Designing a nanobody against a tick ADF-H domain protein

The target is an ADF-H domain-containing protein from hard ticks (Ixodidae), and the sequence used may be just one domain of it.

Target sequence: MSSGVTVSNEAKTVYEEVKKDKKYRYIIYHIKDERVIDVETTAERSATYADFLEQLQNYKNECRYCVFDFPCLHPR

The binder is a 121-residue nanobody, whose variable loops are called CDR1, CDR2 and CDR3.

Starting nanobody sequence: QVQLQESGGGLVQAGGSLRLSCAASRSLSGLASVNWYRQPPGMQRELVATIMGDGGTDYADSVKGRFTISRDRARNTVYLQMNSLKPEDTGVYYCNAIILDEALDLFVIYWGQGTQVTVSS

Numbering is sequential along each chain and follows no antibody scheme. The site combines a helical face of the target, carrying Y49, F52, L53, L56 and Q57, with a strand running from R64 to F68 and nearby loops. The nanobody's framework, CDR1 and CDR2 meet the helical face, while CDR3 pairs with the strand through backbone hydrogen bonds.

All structures and changes in binding described here are computed predictions, unconfirmed by measurement. Each trial mutates the nanobody and is compared with the baseline, the best design up to that point.

1. Q: What does I109W do in CDR3? A: The mutant is about as likely to bind as the baseline, by the model, so the baseline stands. Isoleucine packs on target L56, R64 and C66 and forms a backbone hydrogen bond with R64. Tryptophan keeps all this, reaches target I28, F52 and Y59, and hydrogen-bonds to the backbone of E62. Meanwhile, binder L47 loses its backbone bond to target Q57. There seems to be room for a large ring, but no net reward.

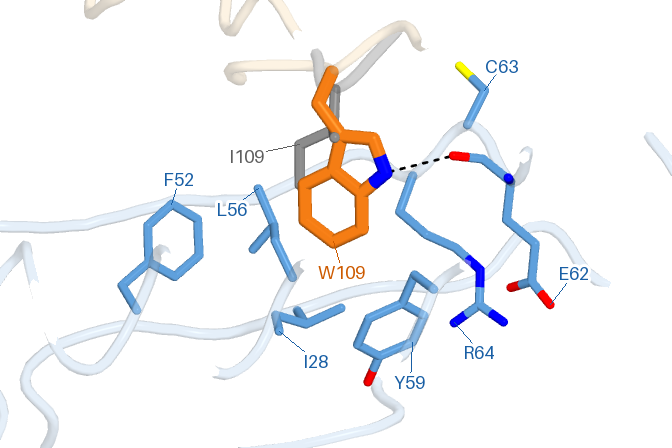
I109W is shown with target I28, F52, L56, Y59 and R64, with the old side chain gray, the new one orange and target residues blue. Dashes in these pictures mark polar contacts in a single prediction; a bond that most other predictions lack is treated as absent in the text.

2. Q: How does F107I, also in CDR3, fare? A: It is less likely to bind, by the model, and is dropped. Phenylalanine rests on target F68 while its backbone pairs with C66. Isoleucine preserves both contacts and adds packing on target F52 and C66, but binder L104, L106 and I109 each lose a contact. A side chain that branches so close to the backbone may unsettle its neighbors.

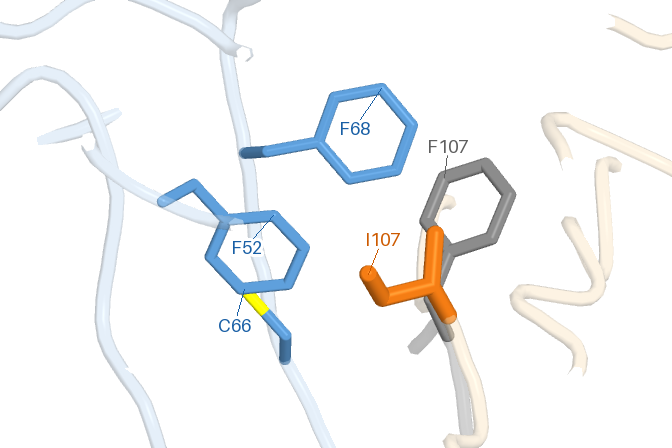
F107I is shown with target F52, C66 and F68.

3. Q: What happens with S33Y+N96Q, in CDR1 and CDR3? A: The model finds the pair far less likely to bind, and it is discarded. In the baseline, binder S33 packs on and hydrogen-bonds to target Y49, while binder N96 only grazes target L56. The mutant cannot be placed reliably on the target, so there are no new contacts to read. Both side chains grow, making crowding plausible, but neither can be blamed individually.

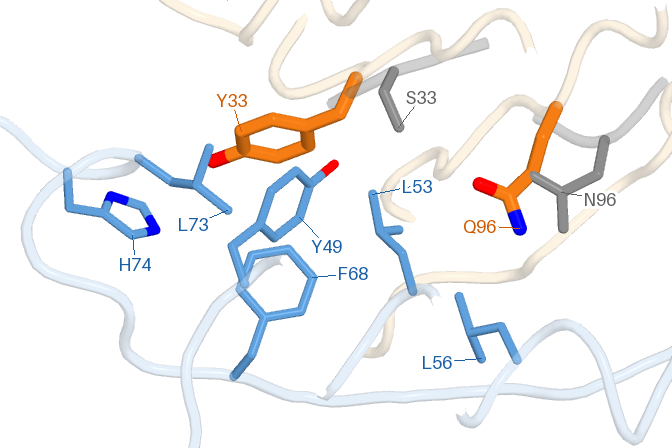
S33Y+N96Q is shown with target Y49, L53, L56 and F68.

4. Q: What about T50N+I98F, in CDR2 and CDR3? A: Binding becomes far less likely, by the model, and the baseline stays. Binder T50 originally packs on target L53, and binder I98 on target F52. The mutant's position on the target is too uncertain to interpret. A more polar group beside leucine could be costly, as could a ring in isoleucine's space, and this trial cannot separate the two.

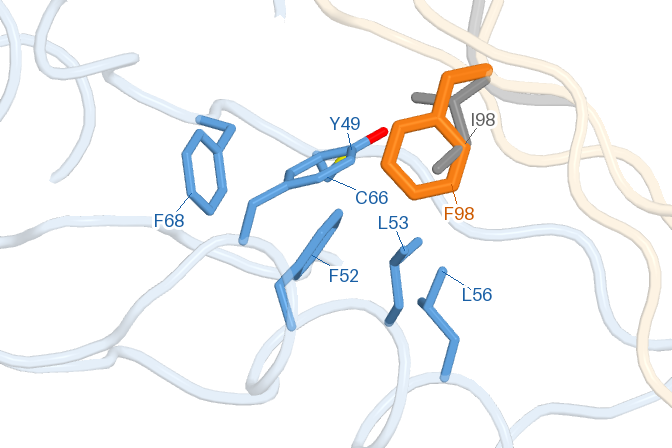
I98F is shown with target Y49, F52, L53 and L56.

5. Q: Does D58G in CDR2 matter? A: The predicted likelihood of binding is essentially unchanged, and aspartate stays. Neither aspartate nor glycine makes a lasting contact with the target, which probably explains why removing the side chain and its charge has so little effect in this design.

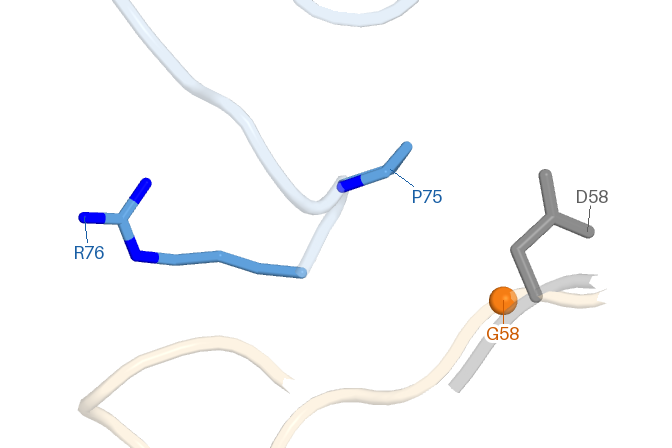
D58G is shown with target P75 and R76.

6. Q: What comes of N96G+F107S in CDR3? A: The model rates the pair about as likely to bind as the baseline, which is retained. Glycine gives up a faint touch on target L56. Serine loses the packing on target F68 but lies against C66 and keeps the backbone bond to it. Other contacts come and go. In this combination the ring is dispensable, perhaps because backbone pairing does not require it.

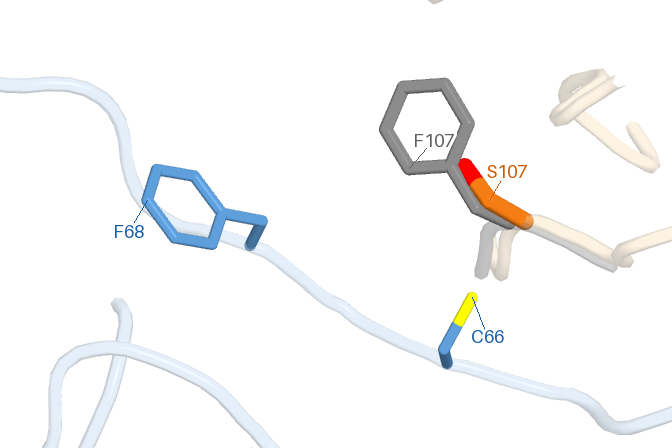
F107S is shown with target C66 and F68.

7. Q: How does T50F in CDR2 compare? A: It is no more or less likely to bind, by the model, and is not kept. Threonine packs on target L53, and phenylalanine covers both L53 and Y49. Binder R45 and L106 also gain contacts. This part of the helical face appears to accept a larger hydrophobic group, though the contacts do not explain why nothing is gained.

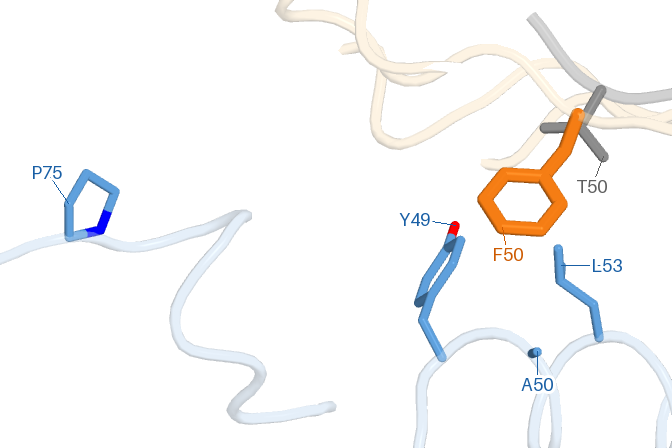
T50F is shown with target Y49, A50 and L53.

8. Q: What is the effect of L106Q in CDR3? A: The mutation makes binding less likely, by the model, so leucine remains. Leucine packs on the rings of target Y15 and Y65. Glutamine contacts target V67 instead, and neighboring binder D105 loses its hydrogen bond to Y15. A nonpolar side chain probably suits these aromatic surfaces better than an amide, and may also help hold D105 in place.

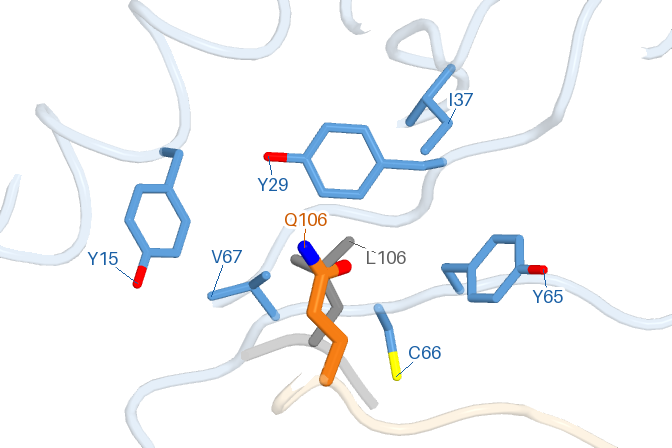
L106Q is shown with target Y15, Y65 and V67.

9. Q: Where does F107L+I109S in CDR3 lead? A: The modelled chance of binding stays about level, and the baseline is unchanged. Leucine packs on target C66 in place of F68. Serine still touches target L56 but gives up the packing on R64 and C66. Binder W111 gains contacts while binder L47, T50 and I98 lose some. Both backbone bonds to the target strand survive, which may be why the smaller side chains are tolerated.

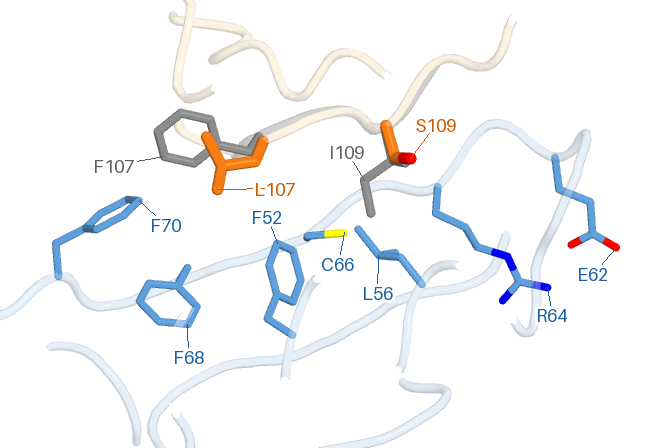
F107L+I109S is shown with target L56, R64, C66 and F68.

10. Q: What does M52F do in CDR2? A: The mutant is more likely to bind, by the model, and becomes the baseline. Methionine packs on target Y49 and P75. Phenylalanine keeps both and adds target L73 and H74. A broad, rigid ring plausibly fills the space between the helix and this loop better than a slender, flexible chain.

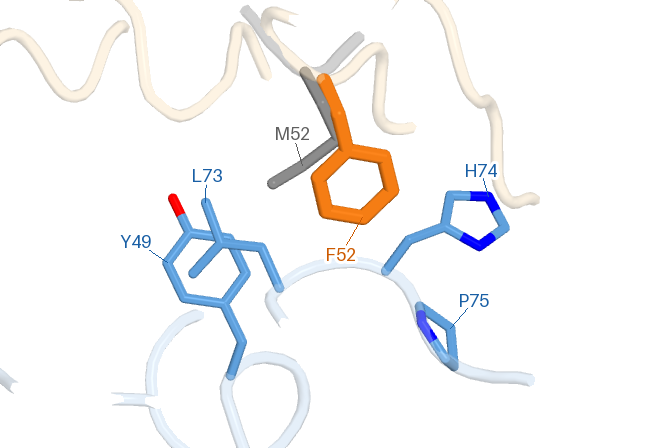
M52F is shown with target Y49, L73, H74 and P75.

11. Q: How does F52M+D58N in CDR2 turn out? A: By the model, it is less likely to bind, so neither mutation is kept. Methionine holds on to target Y49 and L73 but loses H74 and P75. Binder D58 packs on target P75 in the current baseline, and asparagine loses that contact. Undoing M52F probably accounts for some of the decline, given trial 10, although D58N may contribute.

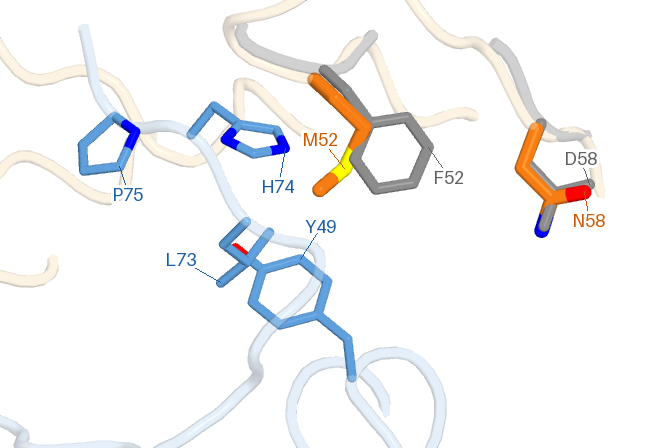
F52M+D58N is shown with target Y49, L73, H74 and P75.

12. Q: What follows from N96M in CDR3? A: The model judges it less likely to bind, and asparagine stays. Methionine turns a marginal touch on target L56 into real packing. However, binder W111 loses its own contact with L56, binder I109 leaves target F52, and binder L47 loses its bond to target Q57. The longer side chain may compete for space that its neighbors already use well.

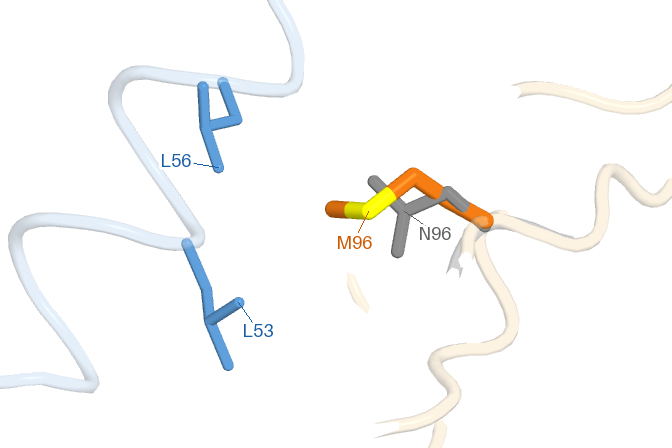
N96M is shown with target L53 and L56.

13. Q: Does L104I in CDR3 make a difference? A: Binding is about equally likely in the model, and the baseline holds. Leucine and isoleucine both pack on target Y65, though elsewhere binder F52 loses touch with target P75. Rearranging the branches of this hydrophobic side chain seems to matter little.

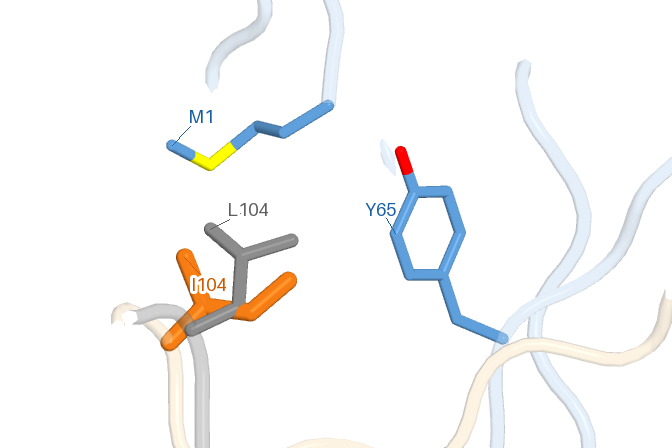
L104I is shown with target M1 and Y65.

14. Q: What happens with S33A+I109V, in CDR1 and CDR3? A: The pair is less likely to bind, by the model, and is set aside. Alanine lacks serine's hydrogen bond to target Y49 and scarcely reaches it, although binder N35 forms a bond there instead. Valine keeps target L56 and the backbone bond to R64 but loses packing on F52, R64 and C66. Binder R45 also loses its bond to target N61 and nears the like charge of target K60. Either mutation could be responsible, though trial 9 tolerates an even smaller residue at 109.

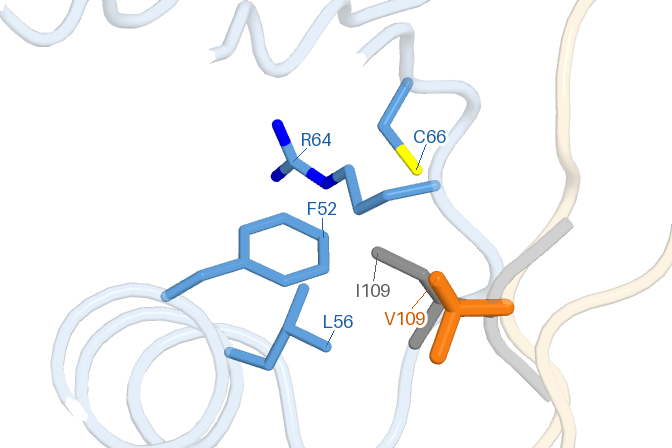
I109V is shown with target F52, L56, R64 and C66.

15. Q: How does F52D in CDR2 fare? A: Predicted binding becomes less likely, and phenylalanine is retained. The ring packs on target Y49, L73, H74 and P75, whereas aspartate keeps no stable contact with any of them. A short, charged side chain presumably cannot cover this largely nonpolar patch.

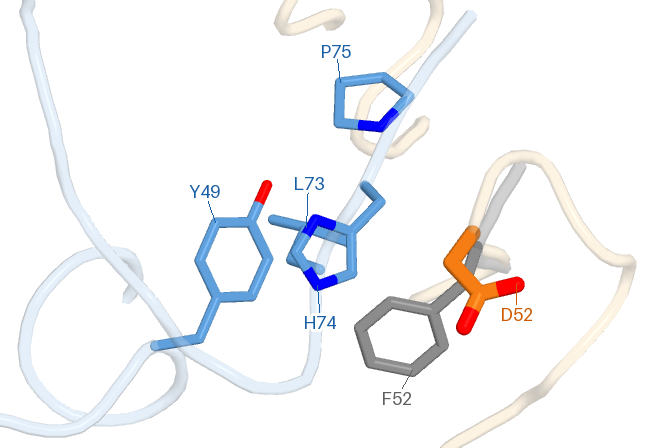
F52D is shown with target Y49, L73, H74 and P75.

16. Q: What results from G56Y+F107Y, in CDR2 and CDR3? A: Together they make binding more likely, by the model, and both enter the baseline. Glycine only brushes target H74, while tyrosine at 56 packs on H74 and R76. Tyrosine at 107 repeats phenylalanine's contacts with target C66 and F68, including the backbone bond. Binder F52 loses target P75. The added packing against the target loop is a plausible explanation, but neither mutation is tested alone.

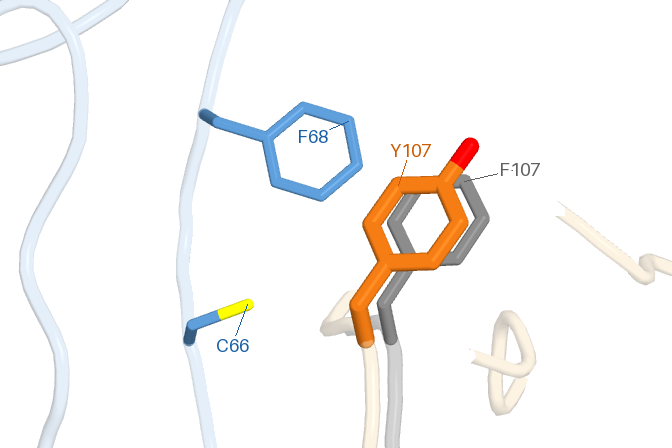
F107Y is shown with target C66 and F68.

17. Q: What does L104R do in CDR3? A: The model finds it more likely to bind, and it becomes the baseline. Leucine packs on target Y65, whereas arginine only skims target M1, Y15 and Y65. Binder D105 gains packing on target Y15, and binder I109 loses its contact with target C66. These contacts do not clearly explain the gain. A charged side chain may simply suit a position that stays partly in water.

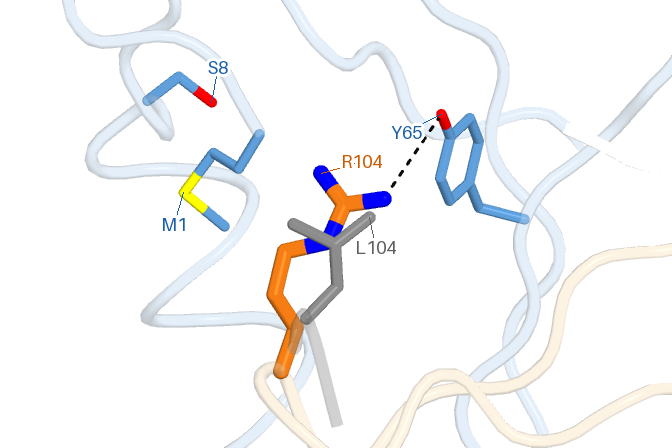
L104R is shown with target M1, S8 and Y65.

The best design overall carries M52F+G56Y+L104R+F107Y. By the model, it is far more likely to bind than the starting nanobody, and its interface is predicted with confidence.

Final nanobody sequence: QVQLQESGGGLVQAGGSLRLSCAASRSLSGLASVNWYRQPPGMQRELVATIFGDGYTDYADSVKGRFTISRDRARNTVYLQMNSLKPEDTGVYYCNAIILDEARDLYVIYWGQGTQVTVSS

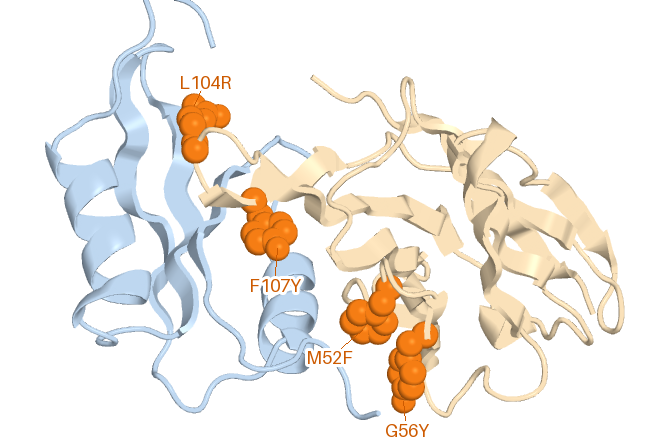
The whole final complex is shown with the target pale blue, the binder pale orange and the side chains that differ from the start as orange spheres.

So what does this target want? The predictions favor an aromatic ring at binder 52, against target Y49, L73 and H74. They also favor tyrosines at binder 56 and 107, tested only together, which pack on target H74 and F68 respectively. Along the target strand, they favor keeping the backbone bonds from binder 107 to C66 and from binder 109 to R64, where several side-chain sizes are tolerated. Binder 106 does better as leucine than glutamine, lying against target Y65 while binder D105 bonds to target Y15. Binder 104 does best as arginine, for uncertain reasons.

On the helical face, the best design keeps binder S33 bonded to target Y49 and binder I98 against target F52. Its framework residues Y37, R45, L47 and W111 hold target L53, L56, Q57 and N61, though they are never varied.

The predictions disfavor aspartate at binder 52, methionine at 96, glutamine at 106 and isoleucine at 107. They also disfavor the pairs F52M+D58N and S33A+I109V and, most strongly, S33Y+N96Q and T50N+I98F. Extra contacts alone are an unreliable guide, since larger rings at binder 50 and 109 touch more of the target without improving predicted binding.